# Redesigning a minibinder against prefoldin subunit beta

The target was prefoldin subunit beta from Thermoprotei, a component of an archaeal chaperone. The binding site lay mainly along the helices near the two ends of its chain, where leucines and a tyrosine mingle with glutamines and asparagines.

Target sequence: MTERLPPEVQQYVVKLQQIQGQLSQILSEKQVVEGELREVNRALGVLKDLDPQTPIFKSVGHLLIKVNKESVEKELNDKKEILELRLKSLSKQEELLRSQLNQIQGKINEYLAKLYQPRGK

Starting binder: SEEELEKEILFILFQLFLSMYNQLEAAAKTNPEARKIRDQAQEMLREISEAKPEERDEVIKKAISFASFVNNFLKKLQ

Predicted structure:
């Protein structure tokens, strides 16, 4: 007779792995958004201190196209606002997933402790 | 058999600690205590994976106790 853990414990482990995958995806998306925010903030900082006579170029494919400072600043500020909203949403999702992960981890360990305790005396 | 049960428990404990290690790794970037506990979790992962038959009972008991500690620590960081 094979001794096997009950199906509900195996289901908890599957759920753990699912939550881990979801959390990993959210964290990866957060890193991308945070990187984009850093680049936008850096660009805005450079633009803020530029001499008005300094030409500004935007890379489009293999081309550099001269652009208007104020138009670029508006574009960057609009992008910044969207990225900040996205980051807030991702952070909320992360918080929820971490709470669920802690919950399921506790259930798994509690079950193992109950199961093994009679054998280990 | 008891050996088969111990192997299944160790497998589940490995998955549990791998999950907790990943969380500790993220926290370790800004929290020295989390970094210390992460290193302990890494050692626990090694002990779980390398436990010889005569070591399994002690490793399982140690892992269950330590997992409770780590889970509580992570809960407080939330």
């Amino acid at each position: 007779m094979t001794e096997r853990l009950p199906p509900e414990v195996q289901q908890y482990v599957v759920k753990l792995q699912q939550i881990q995958g979801q959390l990993s995806q959210i964290l990866s998306e957060k890193q991308v958004v945070e990187g984009e925010l850093r680049e936008v903030n850096r660009a805005l900082g450079v633009l803020k201190d530029l001499d008005p006579q300094t030409p500004i170029f935007k890379s489009v494919g293999h081309l550099l196209i001269k652009v208007n400072k104020e138009s670029v600043e508006k574009e960057l500020n609009d992008k910044k606002e969207i990225l900040e909203l996205r980051l807030k949403s991702l952070s909320k999702q992360e918080e929820l997933l971490r709470s669920q992960l802690n919950q399921i981890q506790g259930k798994i360990n509690e079950y193992l402790a109950k199961l093994y305790q009679p054998r280990g005396k | 058999s008891e050996e088969e049960l111990e192997k299944e428990i160790l497998f589940i404990l490995f998955q549990l600690f791998l999950s907790m290690y990943n969380q500790l790794e993220a926290a370790a970037k800004t929290n020295p205590e989390a970094r210390k506990i992460r290193d302990q979790a890494q050692e626990m992962l090694r002990e779980i994976s390398e436990a010889k038959p005569e070591e399994r009972d002690e490793v399982i008991k140690k892992a269950i106790s330590f997992a409770s500690f780590v889970n509580n620590f992570l809960k407080k960081l939330q």

The 78-residue binder met this surface with its first and third helices. All structures and effects on binding described here were predicted by computer, not measured. Each variant was built on, and compared with, the best design so far, called the incumbent. All changes were to the binder.

## E2D + E4Y + L13G + A26M

This variant underperformed badly in silico and could not be placed reliably on the target. Of the replaced residues, only Leu13 had made steady contact, against target Leu112. Glycine removes that hydrophobic side chain and tends to destabilize helices, making L13G a plausible but unproven cause.

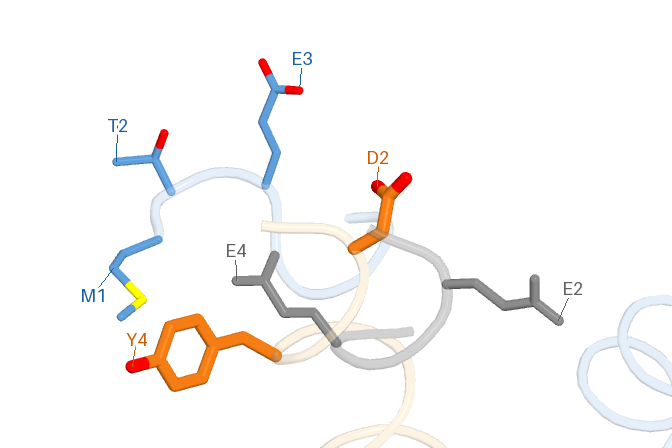
E4Y and E2D near target Met1, Thr2 and Glu3, with old side chains in gray, new ones in orange and target residues in blue. The close-ups each come from a single predicted structure, whose polar contacts are dashed; some don't hold up in repeat predictions, and the text doesn't count them.

## L16F + A26V + I60L

These changes ranked far lower, again without a trustworthy binding arrangement. Binder Leu16 had rested against target Gln105 and Asn109, and binder Ile60 against target Tyr116. A bulkier ring or a differently branched side chain may have spoiled those fits.

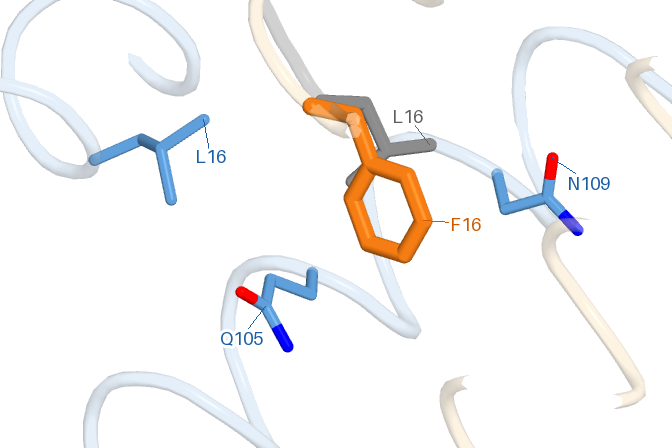
L16F near target Leu16, Gln105 and Asn109, with the variant laid onto the earlier design's pose.

## L5E + M20L + A26E + K29E

The variant ranked lower. Binder Glu5 and Glu26 formed salt bridges with target Arg119 and Arg98, respectively, and binder Leu20 settled against target Gln105. However, the binder lost its packing from position 5 onto target Leu5, and its hydrogen bonds from Asn71 to target Asn102. Exposed salt bridges compete with water and may not have repaid those losses.

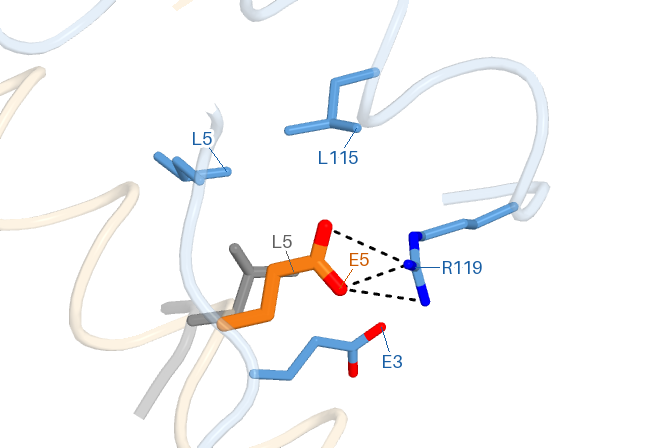
L5E among target Glu3, Leu5, Leu115 and Arg119.

## S1K + Q15A + N71Y + K75N

This set ranked level with the incumbent. Binder Tyr71 spread across target Asn102, Gln105, Gly106 and Asn109, while binder Asn75 hydrogen-bonded to that same Asn102. Elsewhere, binder Ile9 traded target Leu112 for Leu115, and binder Glu6 lost its hydrogen bond to target Tyr116, so gains and losses may have cancelled.

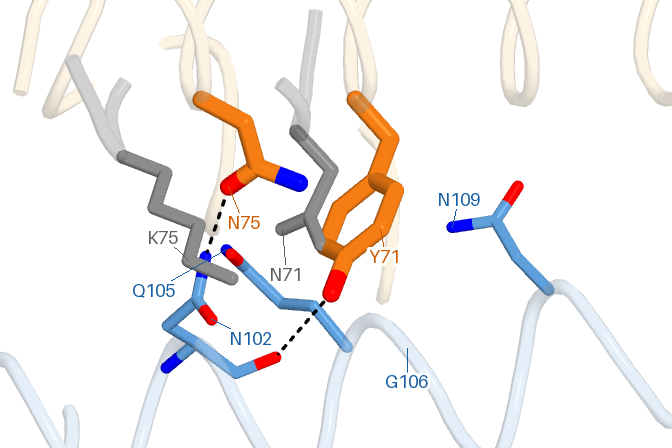
N71Y and K75N beside target Asn102, Gln105, Gly106 and Asn109.

## L18T + S19W + I64F + K75T

Together these were expected neither to help nor to hurt, although the binder docked differently. Its position 19 moved from target Leu16 and Gln20 to Leu5, Pro6, Tyr111 and Leu112. Its position 64 left target Leu112 and Ala113 for Leu16 and Gln17. The large aromatic side chains may have been easier to accommodate in another orientation.

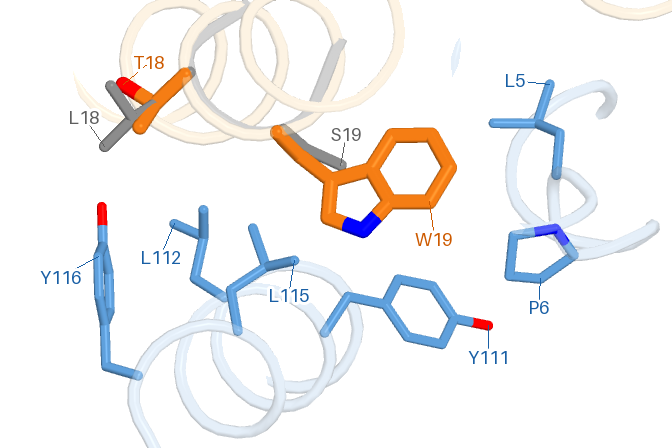
S19W and L18T near target Leu5, Pro6, Tyr111 and Leu112, with the old binder laid onto the new pose.

## E6Q + S19V + K61Q

The ranking stayed about the same. Binder Val19 gave up the serine's hydrogen bond to target Gln105 but reached target Leu101, while staying against Leu16 and Gln20. Both new glutamines kept contact with target Tyr116, suggesting that neither position required a charge.

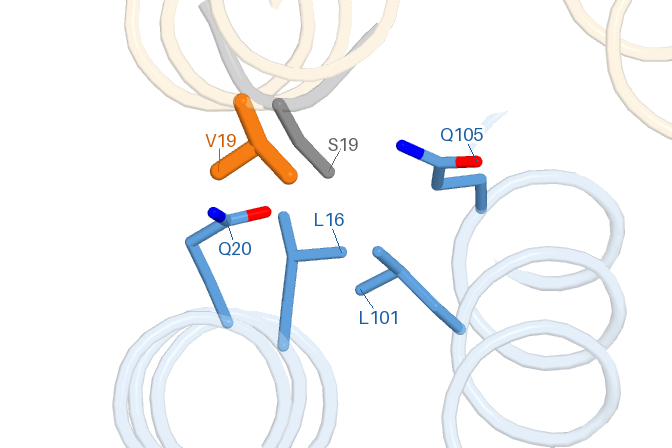
S19V among target Leu16, Gln20, Leu101 and Gln105.

## M20Q + K29S + D57Y

This combination underperformed severely in silico, leaving the binder's placement uncertain. Binder Asp57 had hydrogen-bonded to target Tyr116, and a large ring may not have fitted in place of its short carboxylate. Binder Met20 had only grazed the target, but making it polar could also have disturbed the fold.

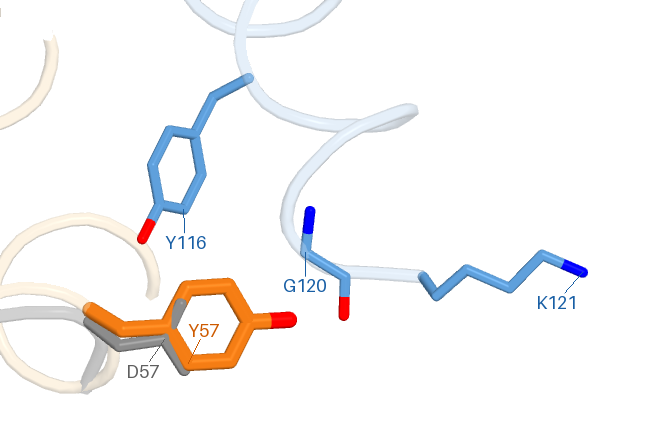
D57Y near target Tyr116, Gly120 and Lys121, with the variant laid onto the earlier design's pose.

## S1Y + E4Q + N22R + N71Y

These changes were expected to hurt. Binder Tyr71 again lay across target Gln105, Gly106 and Asn109, but now without a hydrogen bond to Asn102. The link from binder Glu6 to target Tyr116 also disappeared. The earlier Tyr71 variant had kept hydrogen bonds to target Asn102, which may explain why it fared better.

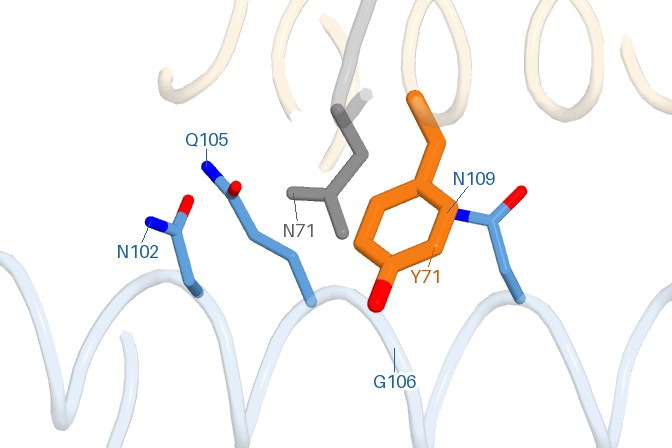
N71Y beside target Asn102, Gln105, Gly106 and Asn109.

## I12V + Q15I + S19V + S68G

This variant outperformed the incumbent in silico and replaced it, carrying all four changes forward. Binder Ile15 leaned on target Gln17, which the old glutamine had only brushed, and binder Val19 again reached target Leu101. The smaller binder Val12 kept contact with target Val13. Compact hydrophobic side chains probably suited this partly nonpolar surface, although S19V had brought no gain with its earlier partners.

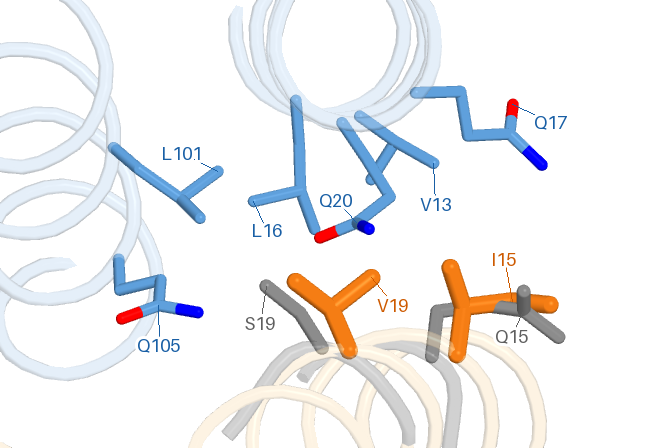
S19V and Q15I near target Val13, Leu16, Gln17, Gln20 and Leu101.

## F14Y + N22A + A26E

These changes ranked higher still and were all kept in the new incumbent. Binder Glu26 lay against target Leu27, where alanine had made no lasting contact, and binder Asn71 added hydrogen bonds to target Gln105 and the backbone of Asn102. Binder Tyr14 and Ala22 had little or no target contact, so any contribution was probably indirect. A26E had also appeared in a lower-ranked variant and could not take the credit alone.

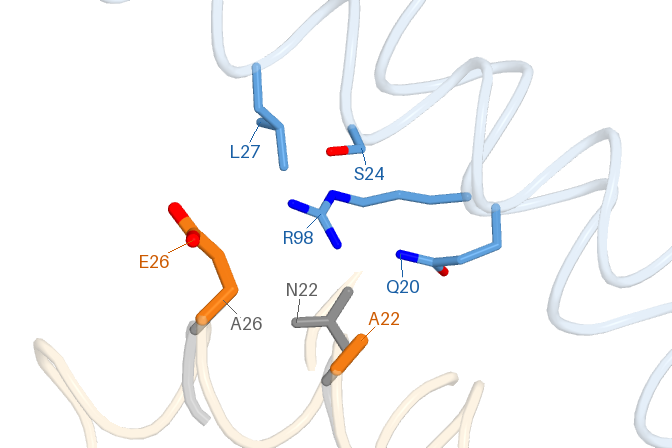
A26E and N22A near target Gln20, Ser24, Leu27 and Arg98.

## E6Q + F17L + A41V

The variant performed much like the incumbent in silico. Binder Gln6 preserved the hydrogen bond to target Tyr116, again suggesting that an amide could stand in for the acid. Binder positions 17 and 41 stayed off the interface.

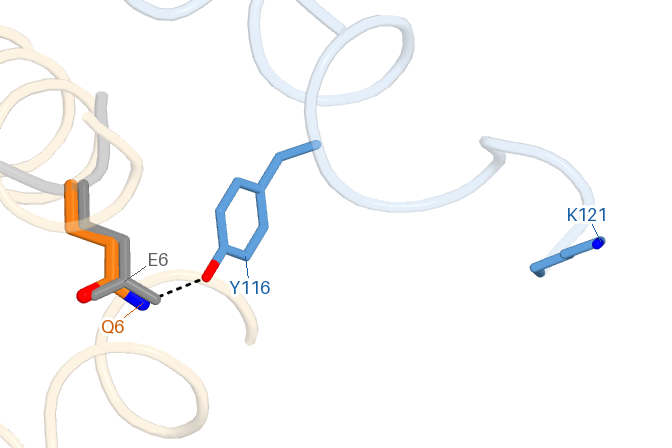
E6Q beside target Tyr116 and Lys121.

## L16H + I64L + K75L + Q78H

This set ranked lower. Binder Leu64 and Leu75 retained their predecessors' contacts, but binder His78 lost the hydrogen bond to the backbone of target Arg98. Binder His16 brought a polar ring against target Ile108, possibly a poor match. Farther away, binder Leu5 separated from target Glu3, Arg4 and Leu5.

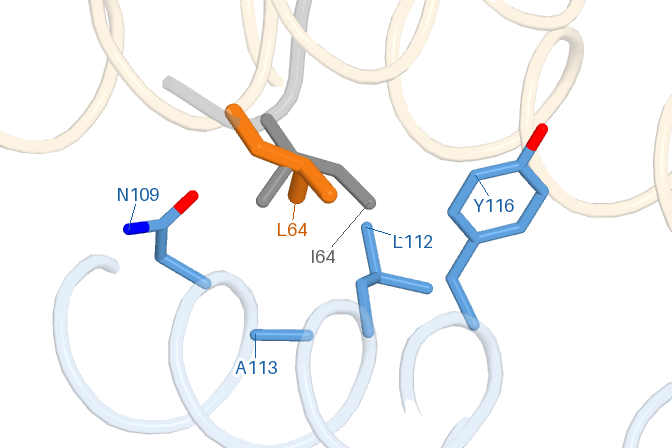
I64L among target Asn109, Leu112, Ala113 and Tyr116.

## E6A + E26L + K61Q + A67D

These changes were expected to hurt greatly, and the binder shifted on the target. Binder Ala6 could not hydrogen-bond to target Tyr116, while binder Gln61 lost target Lys121 and only skimmed Tyr116. Binder Leu26 added contacts with target Leu23 and Arg98, evidently without compensating. Since K61Q had been tolerated earlier, E6A or the new charge at binder position 67 seemed likelier causes.

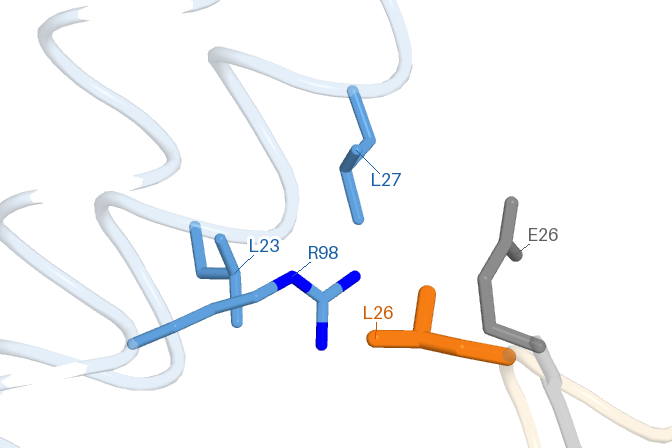
E26L near target Leu23, Leu27 and Arg98.

## L5F + R56Y + F66L + A67G

The ranking was essentially unchanged. Binder Phe5 kept the leucine's contacts with target Glu3, Arg4 and Arg119, though not Leu5, suggesting room for a larger hydrophobic group. The other changed positions had little or no contact with the target.

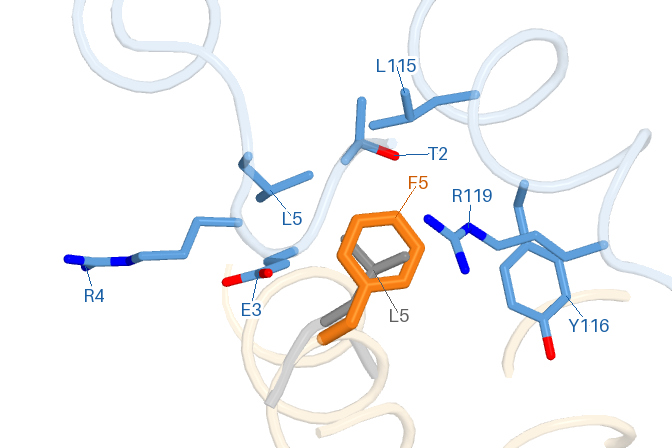
L5F near target Glu3, Arg4, Leu5 and Arg119.

## L5M + E8H + V19L

This variant ranked far below the incumbent. Binder Met5 exchanged the leucine's partners for target Leu115, and binder His8 lost the hydrogen bond to the backbone of target Leu5. Binder Leu19 no longer reached target Leu101, and binder Val12 and Ile15 parted from target Val13. The losses along the first helix suggested that it sat less snugly, though no single change could be blamed.

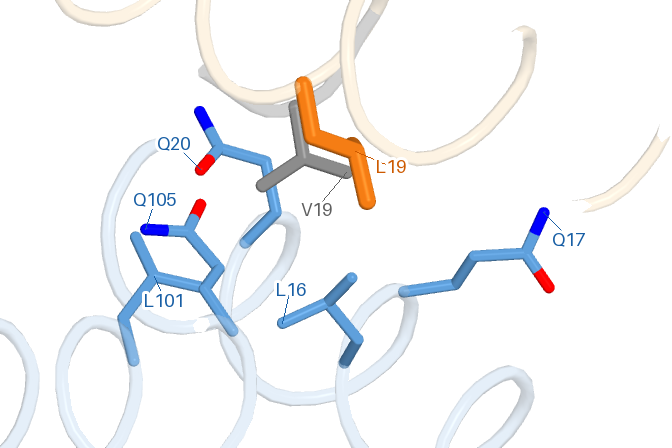
V19L among target Leu16, Gln17, Gln20, Leu101 and Gln105.

## F17L + V70I + N72K

No appreciable effect on binding was predicted. None of these binder positions touched the target steadily before or after, consistent with the neutral result.

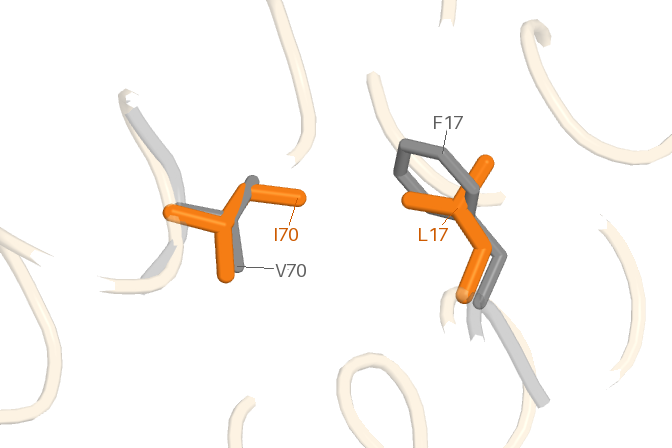
F17L and V70I, with no target residue close enough to be drawn.

## E2H + E4Y + E26V + K75S

This variant ranked alongside the incumbent. Binder Val26 and Ser75 only brushed target Leu27 and Asn102, respectively, and binder Leu5 lost several partners. The contacts did not explain why these losses cost so little.

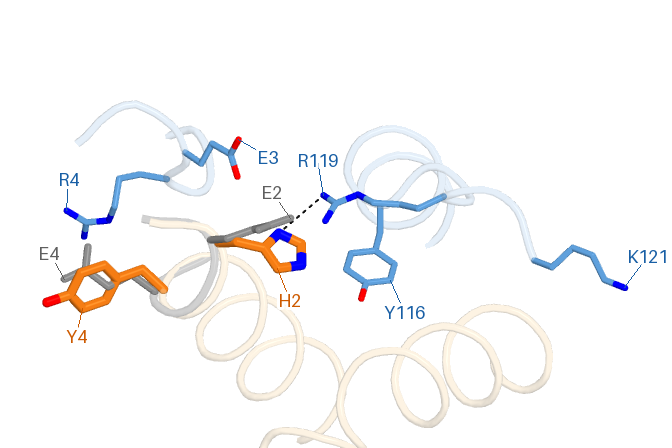
E2H and E4Y near target Glu3, Arg4, Tyr116 and Arg119.

## The final design

The best design combined I12V + F14Y + Q15I + S19V + N22A + A26E + S68G. It ranked far higher than the starting binder, and its interface was predicted with confidence.

Final binder: SEEELEKEILFVLYILFLVMYAQLEEAAKTNPEARKIRDQAQEMLREISEAKPEERDEVIKKAISFAGFVNNFLKKLQ

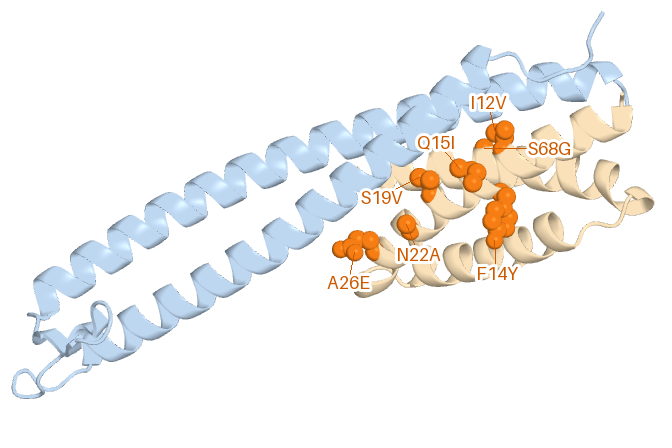
The final complex, with the target in pale blue, the binder in pale orange and side chains that differ from the start as orange spheres.

## What this target wants

The predictions favored a strip of aliphatic binder side chains. Ile9, Val12, Leu13 and Ile64 gathered around target Leu112, while Ile15 and Val19 covered the patch formed by target Val13, Leu16, Gln17, Gln20 and Leu101. Binder Leu16 and Ile60 rested against target Gln105 and Tyr116, respectively, and binder position 5 accepted leucine or phenylalanine.

Polar contacts flanked this strip. The favored designs offered target Tyr116 hydrogen bonds from binder Asp57 and from glutamate or glutamine at position 6. Binder Gln23, Asn71 and Gln78 supplied hydrogen bonds to target Gln105, Asn102 and the Arg98 backbone.

Because changes always came in groups, the cautions are inferences. The predictions argued against stripping the side chain from binder position 6 or 13, putting rings at 16 or 57, or trading hydrophobic packing for exposed salt bridges. Enlarging Val19 to leucine was also suspect, and added contacts alone did not reliably raise the ranking.